The starting design is a minibinder of 68 residues, aimed at a serine protease from an unclassified Eggerthella; the target sequence shown may be only one domain of the protein. Every structure and every effect on binding described here is computed, not measured.

Target sequence: MYQPSRHLSTFFIAGFQHYDGALVINQMSIGDSIELCPEPGNPYDPESIALYFNGVMIGYIPADQNSLASTLFHFGHRNILEYRILQVDKEAAPWKQVRVGLYVTDIRPR

Starting design: GEEEEEEEEGEGERERRARFYRRLIKRAMRQIRRAYRNGRMTEEQYEIAMQIVRYLERILEEAIEREQ

This is the structural model for those sequences.
């Protein structure tokens, strides 16, 4: 049984302009979930986590903000991670078009 | 019971794995502290995030002690 989720951080999707986010940005609404795909075999950053929306690759969690999520993944606690869209602004620069919130449940023992 | 093949994890491999997890925890704490210092986290968010990482650190250290 999950505890209530806690909003812990907010970030803009890294690399949004380099992937296929433009194909799906019109489908995005505030509150929509983002899928996580950790890439532990990534030779440049084993803590990298790719982000998907409706099956489309849209970028990454910024490398300077990915360690909590990556650590939870490596400890086997990925099922408590939730990412939800907080802001969509098609008029902004590409690196500021989609803002996402990280939410986690409390995993401490009772 | 136990099969040595199933538990055939060398001491050097355990040490490398322990260093990997310790590095993850250190990086997570540093990112959380920076986020709080830079105003990207509230005090409440910082405390919750740090409690999660400290819990993972305790799990790691207990696992290391059991293997010694």
């Amino acid at each position: 049984m999950y505890q209530p989720s806690r909003h812990l951080s907010t970030f803009f999707i890294a690399g949004f302009q380099h992937y296929d986010g433009a194909l799906v940005i019109n489908q995005m609404s505030i509150g929509d979930s983002i899928e996580l795909c950790p890439e532990p075999g990534n030779p440049y950053d084993p803590e990298s986590i790719a982000l998907y929306f409706n099956g489309v690759m849209i970028g990454y969690i910024p490398a300077d903000q990915n360690s909590l999520a990556s650590t939870l993944f490596h400890f086997g606690h990925r099922n408590i991670l939730e990412y939800r869209i907080l802001q969509v602004d098609k008029e902004a620069a590409p690196w500021k078009q989609v803002r996402v919130g990280l939410y986690v449940t409390d995993i401490r023992p009772r | 019971g136990e099969e040595e093949e199933e538990e055939e994890e060398g001491e050097g491999e355990r040490e490398r794995r322990a260093r990997f997890y310790r590095r993850l925890i250190k990086r997570a704490m540093r990112q959380i502290r920076r986020a709080y210092r830079n105003g990207r986290m509230t005090e409440e968010q910082y405390e919750i995030a740090m409690q999660i990482v400290r819990y993972l650190e305790r799990i790691l250290e207990e696992a290391i002690e059991r293997e010694q």

The binder meets the target with its second and third helices, while its first helix stays clear of it. On helix 2, F20, Y21, L24 and I25 lie against the target's H74, F75 and T71, and the backbone of L24 hydrogen-bonds to T71. R27 forms a salt bridge with the target's E47, A28 rests on S67, and the side chain of Q31 hydrogen-bonds to S67 and to the backbone of A63, N66 and S67. On helix 3, Q45 and I48 reach the target's strand residues R6, H7 and L8, I52 sits against V104 and I107, Y55 touches I107 and P109, and L56 and L60 cover F75, with L56 also on L72. R40, in the loop between these helices, hydrogen-bonds to Q65.

The first trial makes two mutations on helix 2, R27Y and Q31L. R27 holds the salt bridge with the target's E47, and Q31 holds the hydrogen bonds around A63, N66 and S67. Predicted affinity decreases sharply, and the starting design remains the running best. Y27 keeps a hydrogen bond to E47 and touches T71, L31 rests on S67 and L68, and the whole binder shifts, with F20 and Y21 leaving H74. A likely reason is that the pair gives up a positive charge facing E47 and a polar side chain facing exposed backbone.

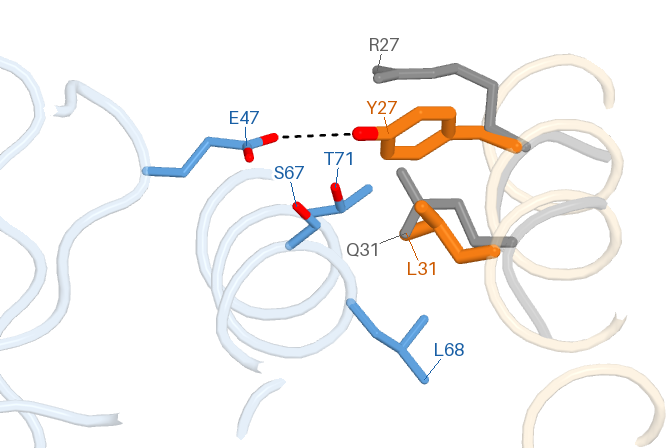
R27Y and Q31L near E47, S67, L68 and T71 of the target, with the old binder laid onto the new pose; old side chains are gray, new ones orange and target residues blue. The close-ups each come from a single predicted structure, whose polar contacts are dashed; a bond that most other predictions lack is treated as absent in the text.

Trial 2 turns to helix 3 with Y55W and I59E. Y55 touches the target's I107 and P109, while I59 has no lasting contact. The pair is superior by the score and becomes the running best. W55 now lies against H77, and E59 hydrogen-bonds to the same histidine. An acidic side chain plausibly suits H77 better than isoleucine does, though the two mutations are not tested apart.

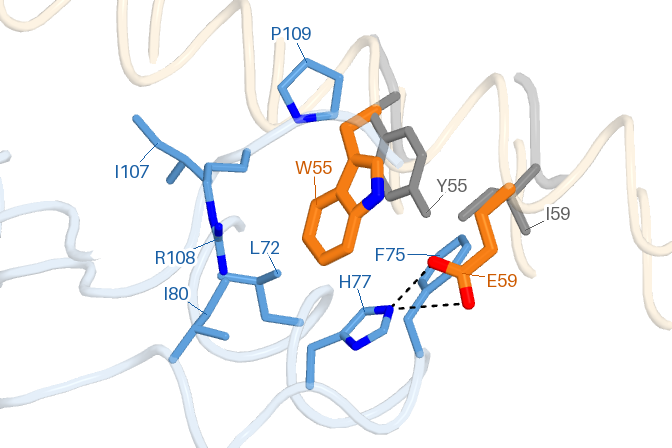
Y55W and I59E beside the target's F75, H77, I80 and I107.

Trial 3 keeps E59 and makes Q51A and W55F. Q51 has no lasting contact in the running best, and W55 sits on H77. The calculation sees practically no difference, so the running best stands. F55 moves its contact to I107, and A51 touches R108. Perhaps either aromatic ring finds enough greasy surface here.

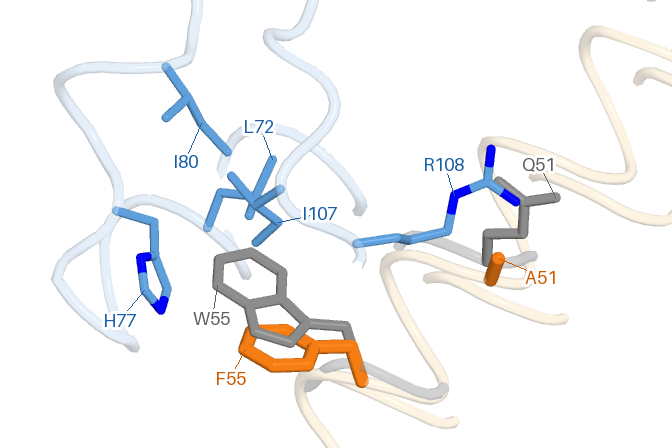
W55F and Q51A near the target's H77, I107 and R108.

Trial 4 combines Q45Y and L56V, both on helix 3. Q45 touches the target's L8, and L56 sits on L72 and F75. The double mutant scores far below the running best, which is kept. Y45 spreads over R6, H7 and L8, but I48 loses its contact with R6, and V56 keeps F75 while losing L72. The larger ring at 45 may crowd its neighbor, but the smaller side chain at 56 could equally share the blame.

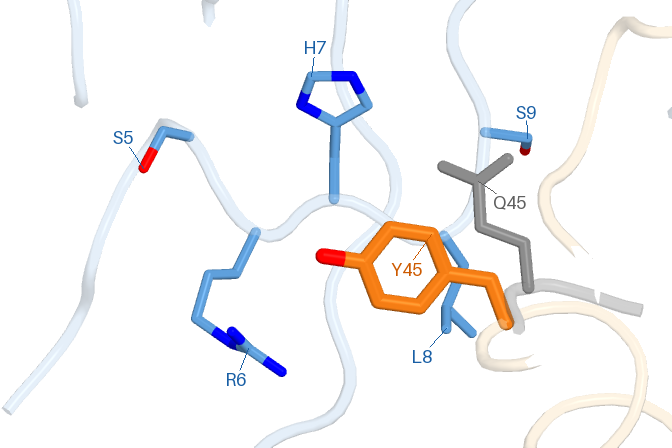
Q45Y beside the target's R6, H7, L8 and S9.

Trial 5 pairs L56V with R27Y. L56 again covers L72 and F75, while R27 makes only light contact with E47 and S67 in this comparison. The change is disfavored by the calculation, and the running best is unchanged. Y27 touches the same two residues just as lightly, and V56 again keeps F75 but not L72. Valine's smaller size probably leaves part of this greasy patch uncovered, although the lost arginine charge may count too.

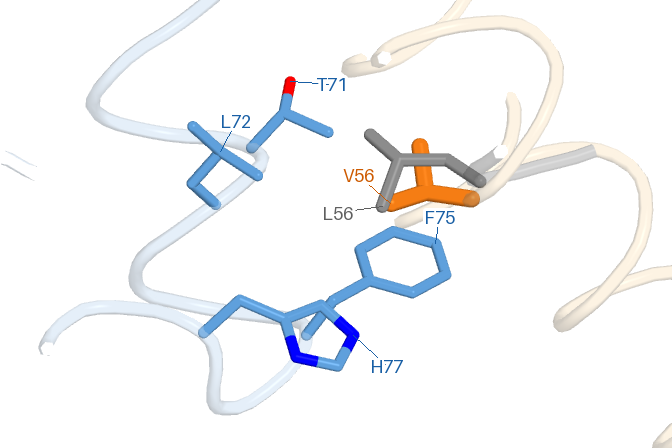
L56V near the target's T71, L72, F75 and H77.

Trial 6 makes F20L and Q31L on helix 2. F20 lies on the target's H74, and Q31 has its hydrogen bonds to S67 and to the backbone of A63, N66 and S67. The pair is expected to hurt binding, and it is not carried forward. L20 has only a light touch on H74, L31 only light touches on A63, D64 and S67, and E59 drops its contact with H77. Leucine cannot replace glutamine's hydrogen bonds, which is a likely part of the loss.

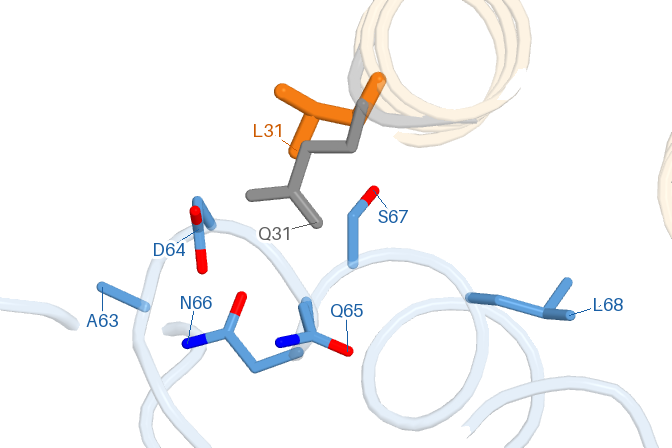
Q31L among the target's A63, D64, Q65, N66 and S67.

Trial 7 makes Y21V on helix 2 and M41E in the following loop. Y21 covers the target's H74 and F75, while M41 has slight contact with L8 and S9. Predicted affinity decreases, so the running best stays in place. V21 holds on to F75 but not H74, and E41 rests on S9. The smaller, non-aromatic valine probably covers the pair of rings less well; what M41E contributes is unclear.

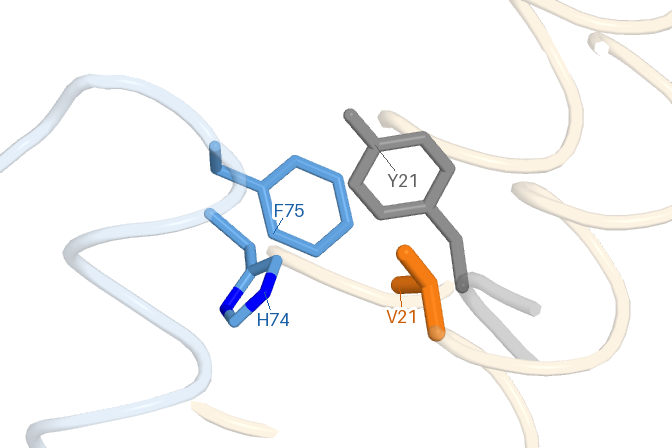
Y21V facing the target's H74 and F75.

Trial 8 makes G1S at the start of the chain and A28T on helix 2. G1 is away from the target, and A28 rests on S67. The double mutant scores above the running best and replaces it. T28 hydrogen-bonds to T71 and to the backbone of S67, and also touches L68, while S1 still contacts nothing. Threonine's hydroxyl offers hydrogen bonding that alanine lacks, which probably helps, though G1S is never tested separately.

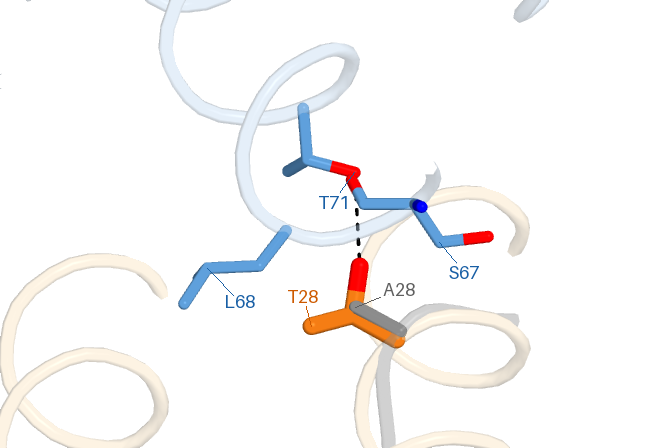
A28T beside the target's S67, L68 and T71.

Trial 9 makes E2A on helix 1 and R34Q on helix 2, neither at a residue with a lasting target contact. The calculation rates the result level with the running best, which is retained. Both new side chains also stay off the target. W55 loses its contact with I80, a change that these two distant mutations do not obviously explain.

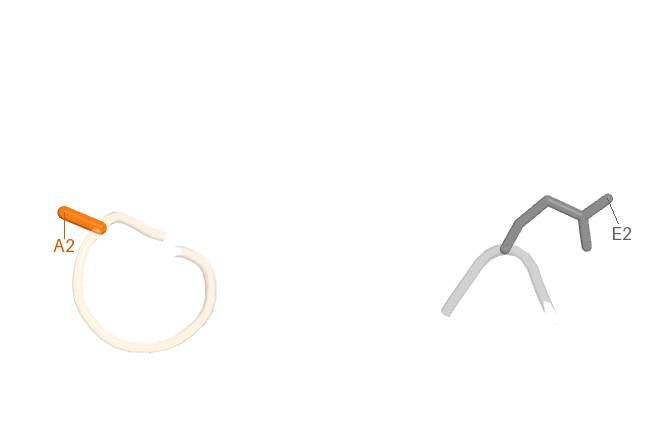
E2A on the first helix, away from the target, with the old binder laid onto the new pose.

Trial 10 makes I25W on helix 2 and R58A on helix 3. I25 sits against the target's F75, while R58 touches nothing lasting. The outcome is a large predicted loss, and the running best holds. W25 abandons F75 and only grazes T71. New contacts nearby, including a hydrogen bond from Y21 to the backbone of H74, do not make up for it. Tryptophan is probably too bulky for the space isoleucine fills, with R58A an untested partner in the loss.

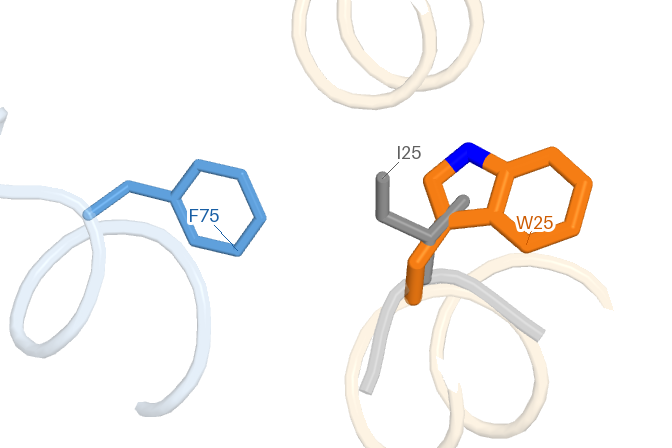
I25W near the target's F75.

Trial 11 makes E4P on helix 1 and T42D in the loop before helix 3. Neither original residue has a steady contact with the target. By the score the variant is equivalent, and the running best remains. P4 and D42 make no lasting contact either, so the interface offers little reason for a change in binding. That says nothing about folding, where a proline within a helix can be a risk.

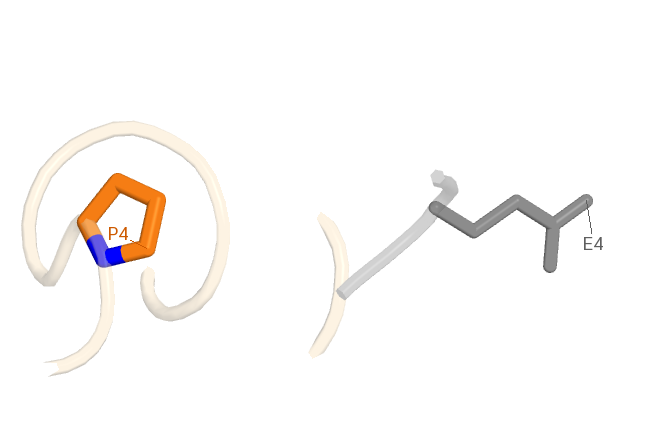
E4P on the first helix, with no target residue nearby and the old binder laid onto the new pose.

Trial 12 returns to helix 1 with E2A and E7P, again at residues clear of the target. Predicted affinity barely moves, and neither mutation is adopted. A2 and P7 also remain clear of the target. The result fits a helix that takes no direct part in binding, with the same caution about proline.

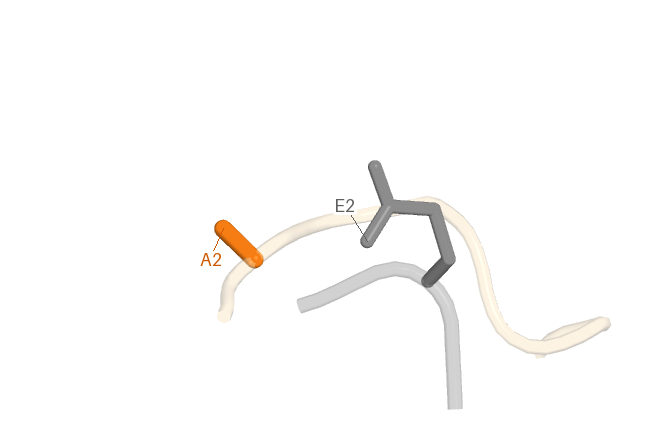
E2A on the first helix, with no target residue nearby and the old binder laid onto the new pose.

Trial 13 makes M29F on helix 2 and E44D on helix 3. Both residues lie in helices that bind, but neither has a lasting contact itself. The calculation favors neither version, so the running best is kept. F29 and D44 gain no steady contact, and E44D preserves the negative charge.

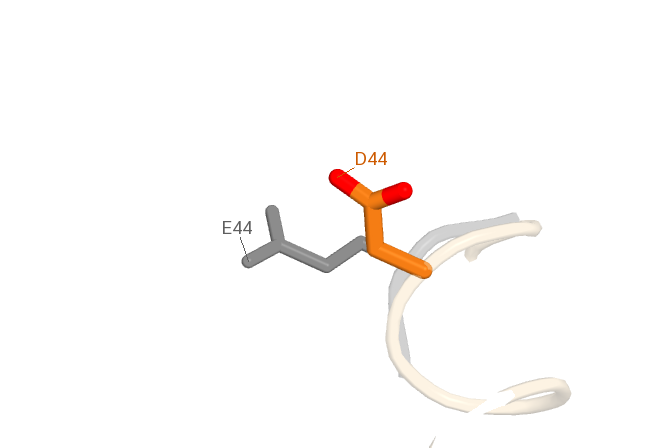
E44D on the third helix, with no target residue close by.

Trial 14 makes E47R and W55I on helix 3. The binder's own E47 has no lasting contact, while W55 rests on the target's H77 and I80. The pair comes out on a par with the running best and is not carried forward. I55 shifts to I107, and R47 stays out of contact. A greasy side chain of another shape seems able to use this edge of the site.

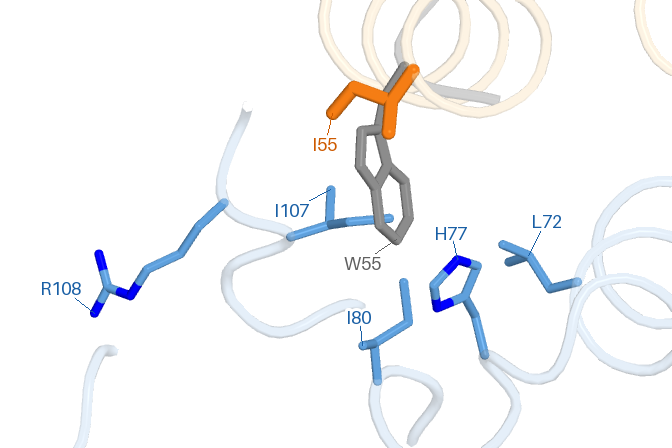
W55I beside the target's H77, I80, I107 and R108.

Trial 15 makes Q51L and L60V, also on helix 3. Q51 has no steady contact, and L60 sits against the target's F75. The variant is inferior by the score, leaving the running best as it is. V60 still touches F75, L51 finds no lasting partner, and W55 loses I80. Valine's smaller surface may weaken the cover over F75, but the contacts do not settle which mutation matters.

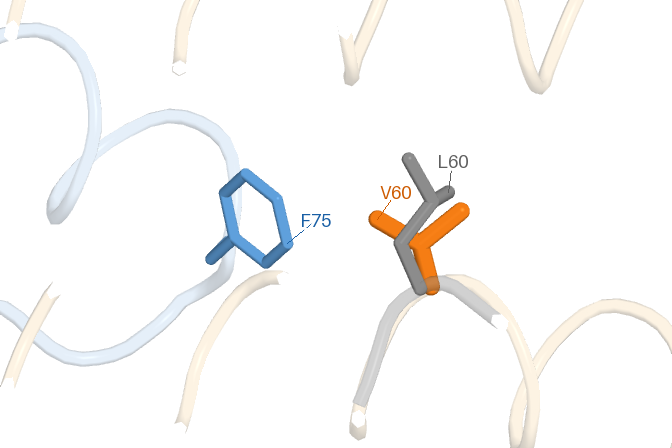
L60V against the target's F75.

Trial 16 makes R27W and L56Y. R27 has its salt bridge with the target's E47, and L56 fills the space by L72 and F75. Together they are expected to hurt badly, and the running best survives. The model no longer places the binder with any certainty, so the new contacts cannot be read. Losing the arginine's charge and adding bulk at 56 are both plausible causes.

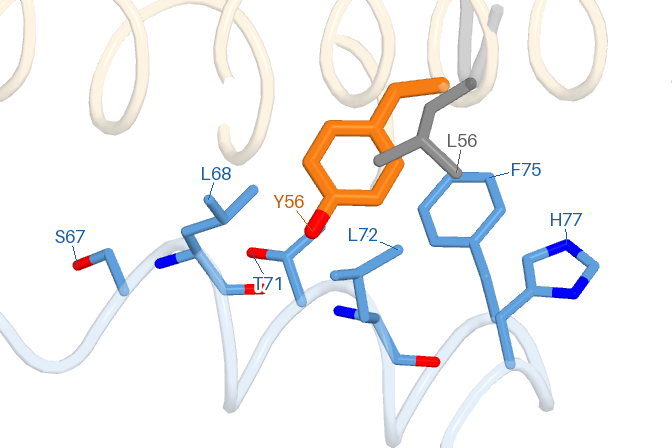
L56Y near the target's L68, T71, L72 and F75, with the variant laid onto the earlier design's pose.

Trial 17 makes I52T and R58G on helix 3. I52 touches the target's V104 and I107, while R58 has no lasting contact. The calculation strongly disfavors the pair, and the running best is again retained. T52 keeps I107 and reaches L72 but loses V104, and the backbone hydrogen bond from L24 to T71 disappears. Threonine is smaller and more polar than isoleucine, which probably suits this greasy pocket poorly, though R58G may add to the damage.

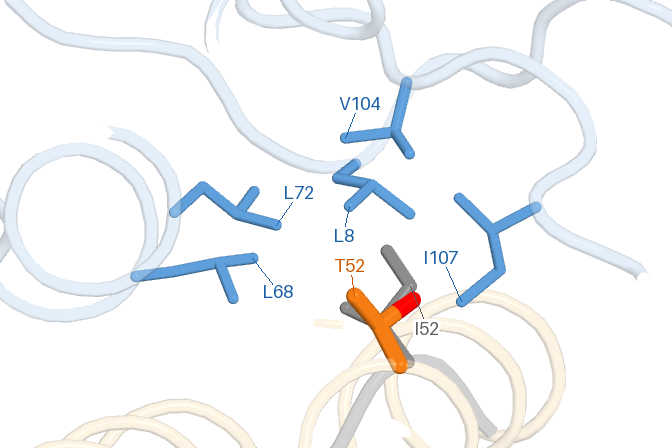
I52T among the target's L68, L72, V104 and I107.

The overall best is therefore the design from trial 8, which carries Y55W, I59E, G1S and A28T and is predicted to bind better than the starting design.

Final design: SEEEEEEEEGEGERERRARFYRRLIKRTMRQIRRAYRNGRMTEEQYEIAMQIVRWLERELEEAIEREQ

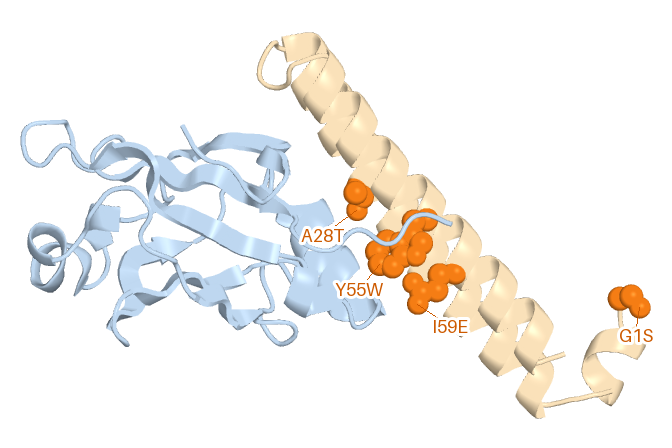
The whole final complex, with the target in pale blue, the binder in pale orange and the side chains that differ from the start as orange spheres.

Taken together, the predictions favor a binder that covers the target's H74, F75 and L72 with greasy and aromatic side chains and meets the polar groups around them with matching partners. On helix 2, they favor keeping Y21 and I25 at F75, arginine at 27 facing E47, and glutamine at 31 for the backbone around A63, N66 and S67. Every trial that replaces R27 or Q31 scores lower, though always with a second mutation. Threonine at 28 looks useful beside S67 and T71.

On helix 3, the predictions favor isoleucine at 52 and leucine at 56 and 60. Valine and tyrosine at 56 both appear in losing pairs, so both less and more bulk look risky there. Position 55 is more forgiving: tryptophan, phenylalanine and isoleucine score about alike in their pairs. Glutamate at 59 is a reasonable partner for H77, but its share of the gain is unproven. Q45 is best left alone until its tyrosine mutation is tested by itself.

What to avoid, then, is trimming the greasy contacts, forcing tryptophan in at 25, or swapping the polar side chains at 27 and 31 for ones that cannot do the same job. Mutations on helix 1 change little in the predictions, so that helix offers freedom for other aims, provided the fold is checked.